# Nanobody mutations at the interface with a DUF504 protein

The target was a DUF504 domain-containing protein from a Thermoplasmata archaeon: MKIKELINKLKWHPGYDFDRVRIWYISRGKQGNIDYIDGNDIKSIGEIFIETSKASIPYHRILRIEYNGKTIFERQEK

The starting binder was a 126-residue nanobody (VHH): QVQLQESGGGLVMTGGSLRLSCAVSGRTSNILVTAWFRQAPGKEREFVSGMIVSFGRTYSADSVKDRFTISRDKTKNTVYLQMNSLKPEDTAVYYCAAVRPRRGISVLDPSSYDYWGQGTQVTVSS

In silico complex, binder last:
């Protein structure tokens, strides 16, 4: 499942509470900086990025998605 | 609780190579970043190379990026530092470090790291 499809499922599927989602990403502007946003910080889910209150995060910078503190997606190395 | 143990240090001639190992044990499933730092006598601990373990993206200090390579063996929970073309200025105690998931991580910053090994001495003679 693509990251966009997973995030949309977590947001719109009635079996999920989007406020329990946490997305870990490599933040732009500083080499090696890692941070997270929670579902309530996401303003929109675009084709190549999500818009948040703090930044636009391209899907390729997303490392891990958690739901209720459990990892449900983790980007794998080749 | 995570434990880190370095090995592979020693004495080597200028131009030689060494491979350091960092065995990671304990609650390893929650480690986000593993990195190597080094400290020479009288100097501050400095970043050498780091890896976002699941993603495989690596970062290296400019002084070593052409000579040192960080890698990982997922099956052994072991992180390696391959050091080639060693110079006397590489002489230091090398530390393995790891970060659990938290807000505001900087791979290059030693203050971001929660777990540290005891260190392994690398000495490069001329």
């Amino acid at each position: 499942m693509k990251i966009k499809e997973l995030i949309n499922k977590l947001k719109w599927h009635p079996g999920y509470d989007f406020d329990r989602v946490r997305i870990w990403y490599i933040s732009r502007g500083k080499q090696g900086n890692i941070d997270y946003i929670d579902g309530n910080d996401i303003k929109s889910i675009g084709e190549i990025f999500i818009e948040t209150s703090k930044a636009s995060i391209p899907y390729h910078r997303i490392l891990r998605i958690e739901y209720n503190g459990k990892t449900i997606f983790e980007r794998q190395e080749k | 609780q995570v434990q880190l143990q370095e090995s592979g240090g020693g004495l080597v001639m200028t131009g030689g190579s060494l491979r350091l190992s960092c065995a990671v044990s304990g609650r390893t499933s929650n480690i986000l970043v593993t990195a190597w730092f080094r400290q020479a006598p009288g100097k501050e601990r400095e970043f050498v190379s780091g890896m976002i373990v699941s993603f495989g993206r690596t970062y290296s200090a400019d002084s070593v990026k052409d000579r040192f390579t960080i890698s990982r063996d997922k099956t052994k929970n072991t992180v390696y530092l391959q050091m080639n073309s060693l110079k006397p200025e590489d002489t230091a105690v090398y530390y393995c470090a790891a970060v659990r998931p938290r807000r505001g991580i900087s791979v290059l910053d030693p203050s971001s790291y929660d777990y540290w090994g005891q260190g392994t001495q690398v000495t490069v003679s001329s």

The site spanned strand residues of the target, including W24, I26, I34 and L63, and adjoining loops. The binder's CDR3 ran alongside target G32 to Y36, hydrogen bonding backbone to backbone. CDR2 lay over target I26 and L63 and reached E74 to E77, while CDR1 touched target I34.

All structures and binding effects described here were computed, not measured. Numbering is sequential along each chain and follows no antibody scheme. Each trial mutated the best binder so far, called the reference, and was compared with it.

## CDR2 at target L63 and R75

In trial 1, predicted binding improved with F55V. The phenylalanine had rested against target I26, L63 and R75, and valine kept the latter two. Elsewhere, the backbone of binder S29 and N30 gained hydrogen bonds to target R64, and binder Y59 bonded to the backbone of target G29. A smaller side chain may have let the loops settle more closely. F55V entered the reference.

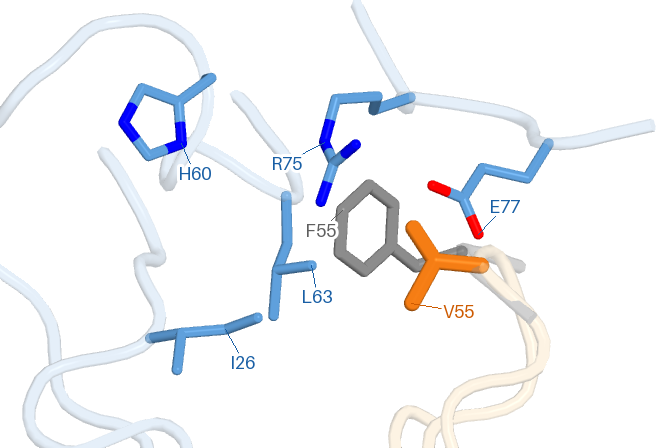
F55V beside target I26, L63 and R75, with the old side chain in gray, the new one in orange and target residues in blue. Each close-up shows one of several predicted models, with close polar atoms joined by dashes; only those that persist from model to model count as bonds in the text.

## CDR1 and CDR3 near target W24 and R64

With R102T in CDR3 (trial 2), the binder was predicted to hold the target less firmly. Arginine had only grazed target W24 and Y36, and threonine did likewise, also brushing R22. Binder Y59 lost its bond to target G29 but gained contact with Q31. These small shifts did not clearly explain the result, and R102 stayed.

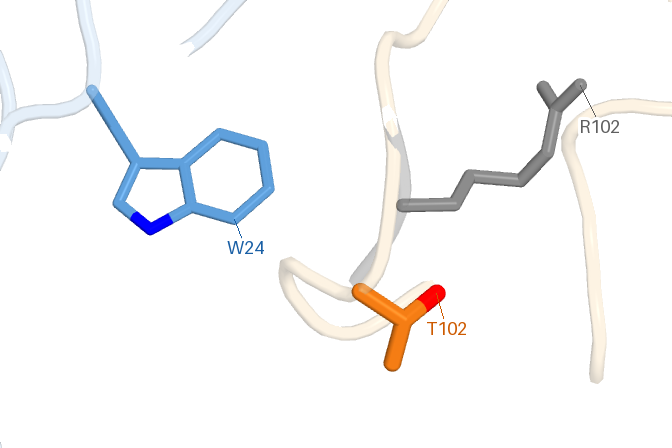
R102T near target W24.

Trial 3, N30D in CDR1, destabilized the modelled complex. The backbone of the asparagine had bonded to target R64, whereas aspartate made no lasting contact. A carboxylate can pair with arginine, but no such pair formed, so the mutation apparently gave up a hydrogen bond for nothing in return. It was dropped.

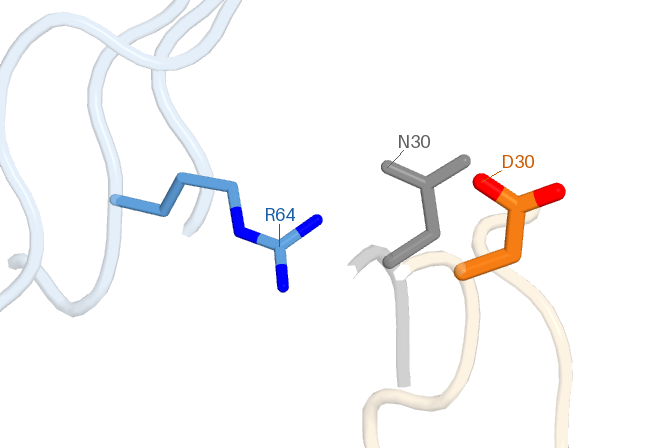
N30D near target R64.

Predicted binding improved with L32F/P101L in trial 4. In CDR1, position 32 moved from target W24 and R64 to the hydrophobic I34 and L63. In CDR3, leucine kept proline's contact with target W24 and extended to R64. Binder G104 gained a backbone bond with target I34, while S29 and N30 lost theirs to R64. The larger nonpolar side chains plausibly covered this surface better, though neither could be credited alone. Both were carried forward.

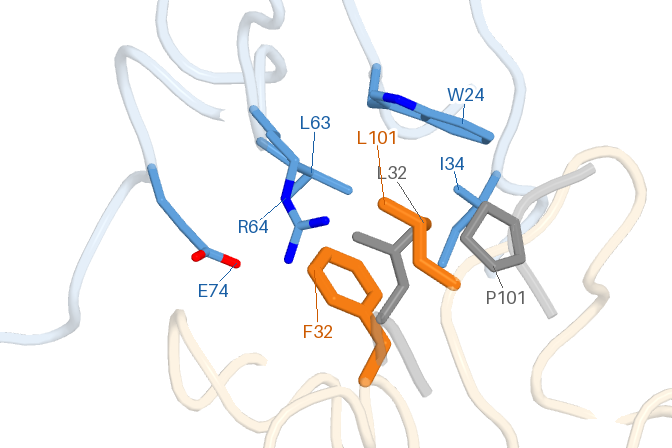
L32F/P101L among target W24, I34, L63 and R64.

## CDR2 along the target's C-terminal segment

With V55L (trial 5), the binder was expected to hold the target less firmly. Leucine touched target L63 and R75, as valine had. Binder V53 and R72 gained contact with target E77, but binder F32 lost target I34. Leucine branches farther from the backbone than valine, and that shape may have shifted the neighbouring loops. V55 was retained.

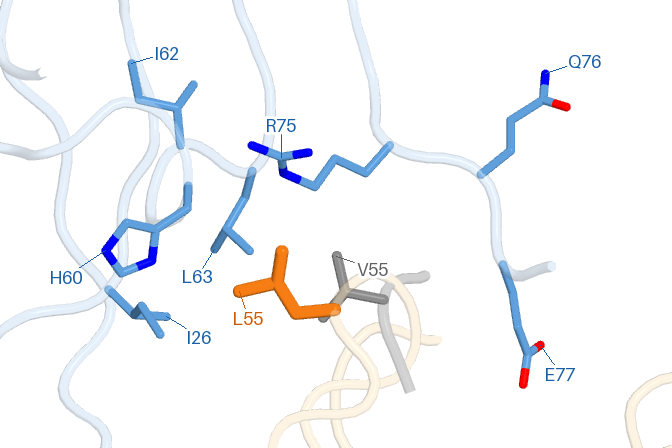
V55L beside target L63, R75 and E77.

Trial 6, S54Y, destabilized the predicted complex. Tyrosine preserved serine's contact with target E74 and its backbone bond with E77. Binder N30 gained a bond to target R64, but binder I52 lost contact with target I34. The ring found no new partner, and its bulk may have disturbed the seating of CDR2. It was not kept.

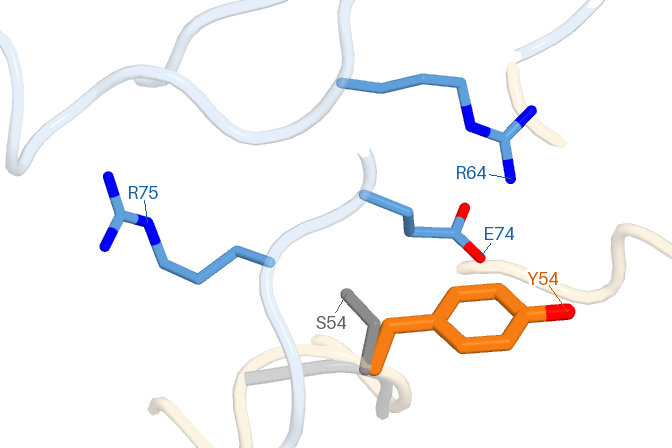
S54Y near target R64, E74 and R75.

## The target surface from W24 to Y36

Computed binding worsened with R102D in trial 7. Neither side chain made more than slight contact with target W24, but the neighbouring binder R103 lost its salt bridge and packing with target D35. A new negative charge could have competed for R103. Since neutral threonine had also fared worse, however, R102 may have mattered indirectly, through its charge or the shape of CDR3. It again stayed.

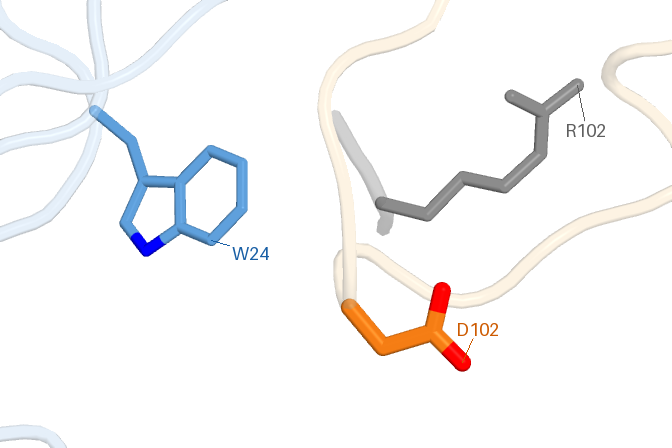
R102D near target W24.

With I52V in CDR2 (trial 8), the binder was predicted to hold the target about as firmly. Isoleucine had sat against target I26 and I34, while valine, a carbon shorter, only skimmed these and L63. New contacts from binder N30 to target R64 and binder L108 to target K30 may have compensated. The reference kept I52.

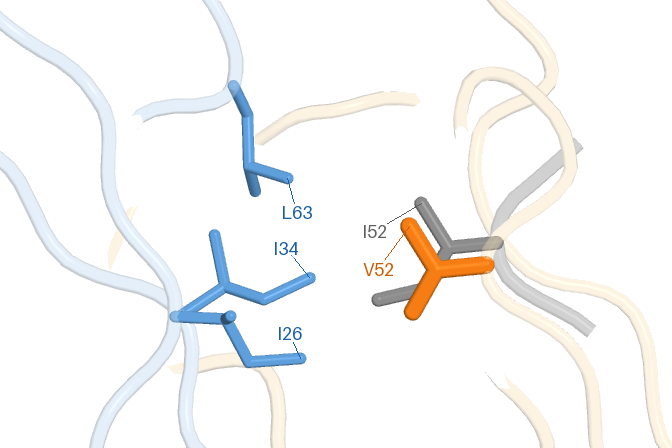
I52V beside target I26, I34 and L63.

Trial 9, G104P in CDR3, stabilized the modelled complex. Glycine had formed a backbone hydrogen bond with target I34. Proline, which has no amide hydrogen, instead laid its ring against target D35 and Y36. Binder R103 lost its salt bridge to target D35 and its bond to the Y36 backbone, while binder F32 reached target R64 and S54 bonded to the backbone of target R75. The added packing and a stiffer loop probably outweighed the polar losses. G104P joined the reference.

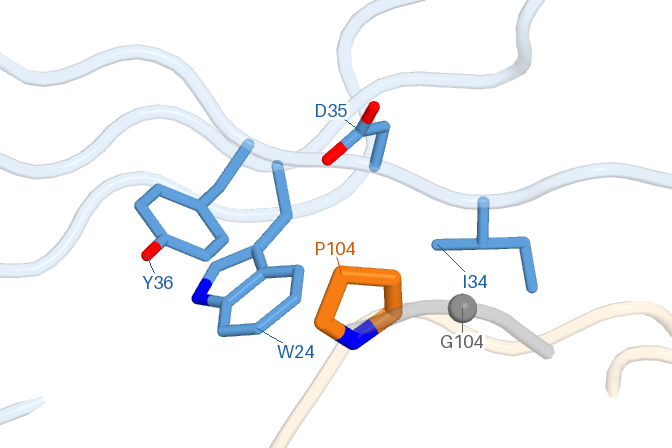
G104P beside target I34, D35 and Y36.

Predicted binding worsened sharply with L101Y in trial 10. Tyrosine kept leucine's contacts with target W24 and R64 and added a hydrogen bond to E74, but binder F32 lost target R64. The contacts alone did not account for so large a decline. One possibility was that the rigid, polar-tipped ring crowded a space that suited leucine. L101 was retained.

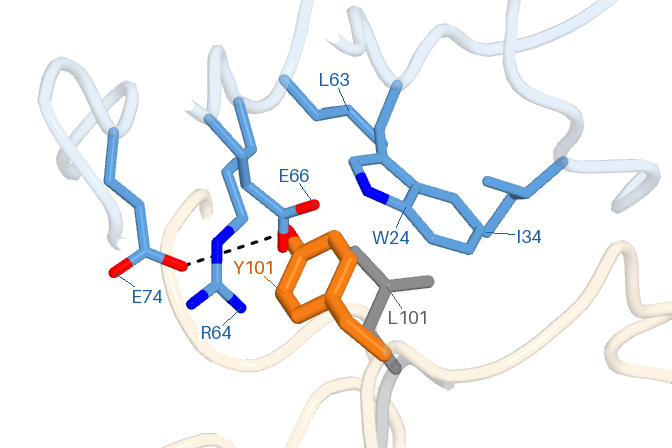
L101Y among target W24, R64 and E74.

## Loop contacts across the site

With G56D in CDR2 (trial 11), the binder's expected hold on the target was about the same. Glycine and aspartate each only brushed target E77, and binder I52 and R57 lost contact with target I26. The added charge was probably too peripheral to repel E77 appreciably. G56 remained.

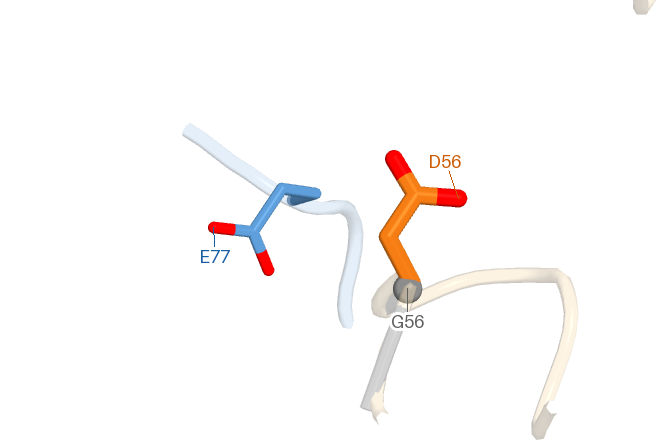
G56D near target E77.

Trial 12, V55I, left the predicted stability of the complex essentially unchanged and was not adopted. Isoleucine retained the contact with target R75 but not L63. Like valine, and unlike leucine or phenylalanine, it branches at the β-carbon. Shape near the backbone therefore seemed more important at position 55 than the amount of nonpolar surface.

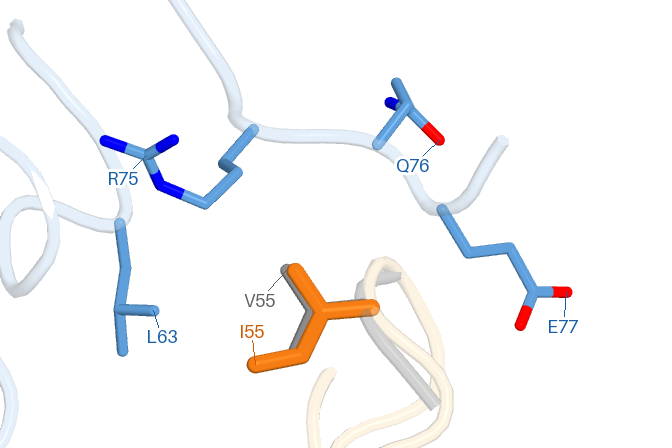
V55I beside target L63 and R75.

Predicted binding held with F32H in trial 13. Phenylalanine had lain against target I34, L63 and R64, whereas histidine hydrogen bonded to R64 and E74. Binder I52 picked up target L63, and binder S54 lost its bonds to target R75 and E77. Polar contacts appeared to substitute for hydrophobic ones with no net gain, and F32 stayed.

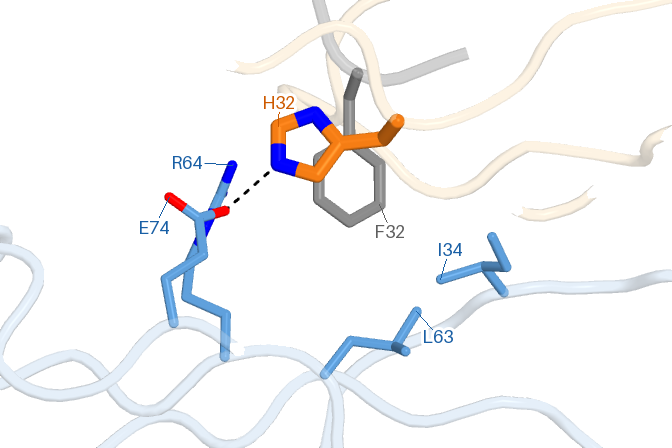
F32H among target I34, L63, R64 and E74.

With S106K in CDR3 (trial 14), the binder was computed to hold the target about as firmly. Serine's hydrogen bond to target N33 gave way to glancing contact with G32 and N33, and binder I52 and R57 again lost target I26. The serine bond seemed to contribute little, as is common where water competes. The reference was unchanged.

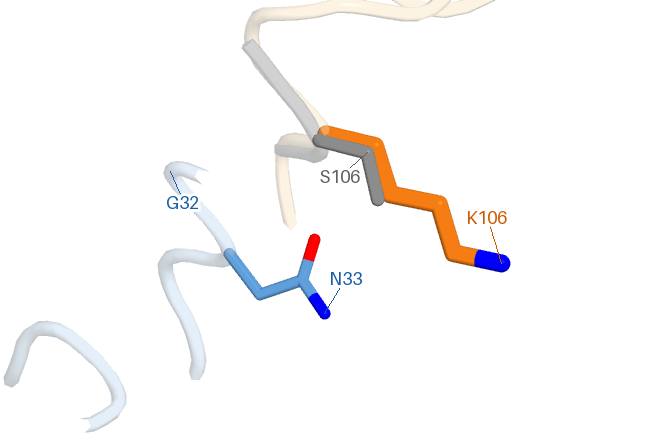
S106K beside target G32 and N33.

## Positions near target E74 and E77

Trial 15, S54N/L101E, strongly destabilized the modelled complex. Asparagine hydrogen bonded to target E74 and kept the backbone bond with E77, but lost serine's bond to R75. Glutamate abandoned leucine's packing against target W24 and R64 and found no stable partner. This trial alone could not separate the two effects, and neither mutation was kept.

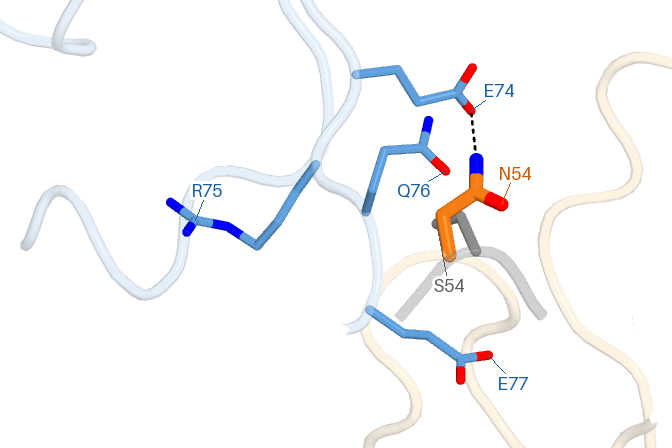
S54N, from the S54N/L101E pair, beside target E74, R75 and E77.

Predicted binding held with S54N alone in trial 16. Asparagine again traded the bond to target R75 for one to E74, apparently an even exchange, and S54 was retained. This pointed to L101E as the main cause of the preceding decline, probably because a carboxylate could not replace nonpolar contact with target W24.

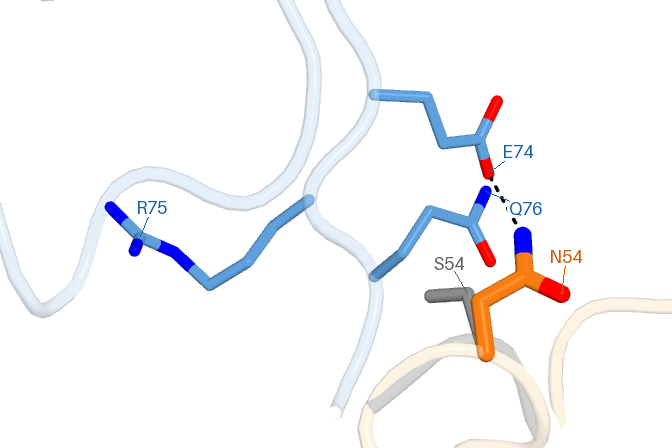
S54N beside target E74 and R75.

With G56K (trial 17), the binder was predicted to hold the target about as firmly. Where glycine had merely grazed target E77, lysine bonded to the backbone of target K78, while binder I52 lost target I26 and S54 lost its packing against target E74. Neither charge had made a difference at position 56, consistent with an exposed location. G56 stayed.

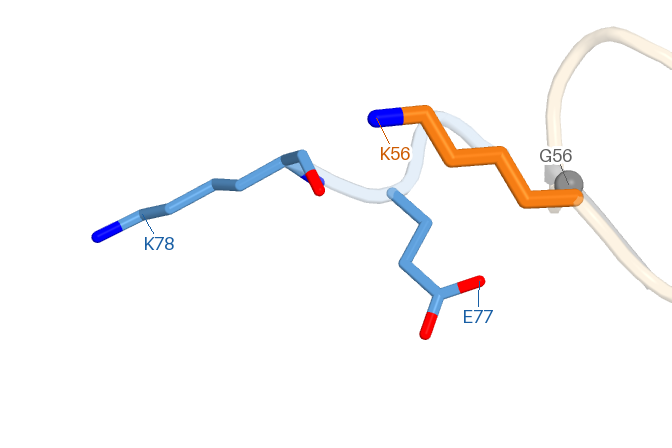
G56K near target E77 and K78.

## The resulting interface

The best design was the reference established in trial 9, carrying L32F/F55V/P101L/G104P. It was predicted to bind far better than the starting nanobody, and its interface was modelled with confidence.

Its sequence was: QVQLQESGGGLVMTGGSLRLSCAVSGRTSNIFVTAWFRQAPGKEREFVSGMIVSVGRTYSADSVKDRFTISRDKTKNTVYLQMNSLKPEDTAVYYCAAVRLRRPISVLDPSSYDYWGQGTQVTVSS

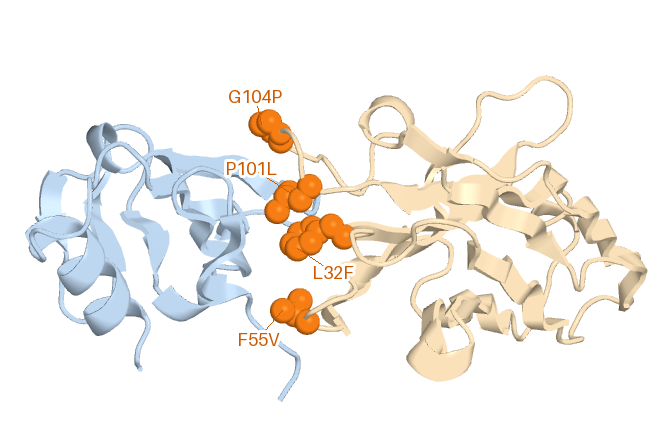
The final complex, with the target in pale blue, the binder in pale orange and side chains that differ from the start as orange spheres.

The predictions favored nonpolar cover over the target's W24, I26, I34 and L63, framed by backbone hydrogen bonds. Binder I105 and V107 paired with target I34 and G32 on one side, and binder S54 with target R75 and E77 on the other, though the CDR2 bonds could be traded for other contacts. Binder D62 added a salt bridge to target K30.

Among the side chains tried, the preferred ones were leucine at binder position 101 against target W24 and R64, proline at 104 against target D35 and Y36, and a β-branched residue at 55 against target R75. Position 32 accepted phenylalanine or histidine, 52 isoleucine or valine, and 54 a small polar residue. Positions 56 and 106 tolerated charge without benefit.

The predictions argued against tyrosine or glutamate at binder position 101, tyrosine at 54, leucine or phenylalanine at 55, aspartate at 30, and replacing R102 with threonine or aspartate. Overall, they favored side chains whose size and shape fitted the surface, and an extra hydrogen bond did not by itself improve predicted binding.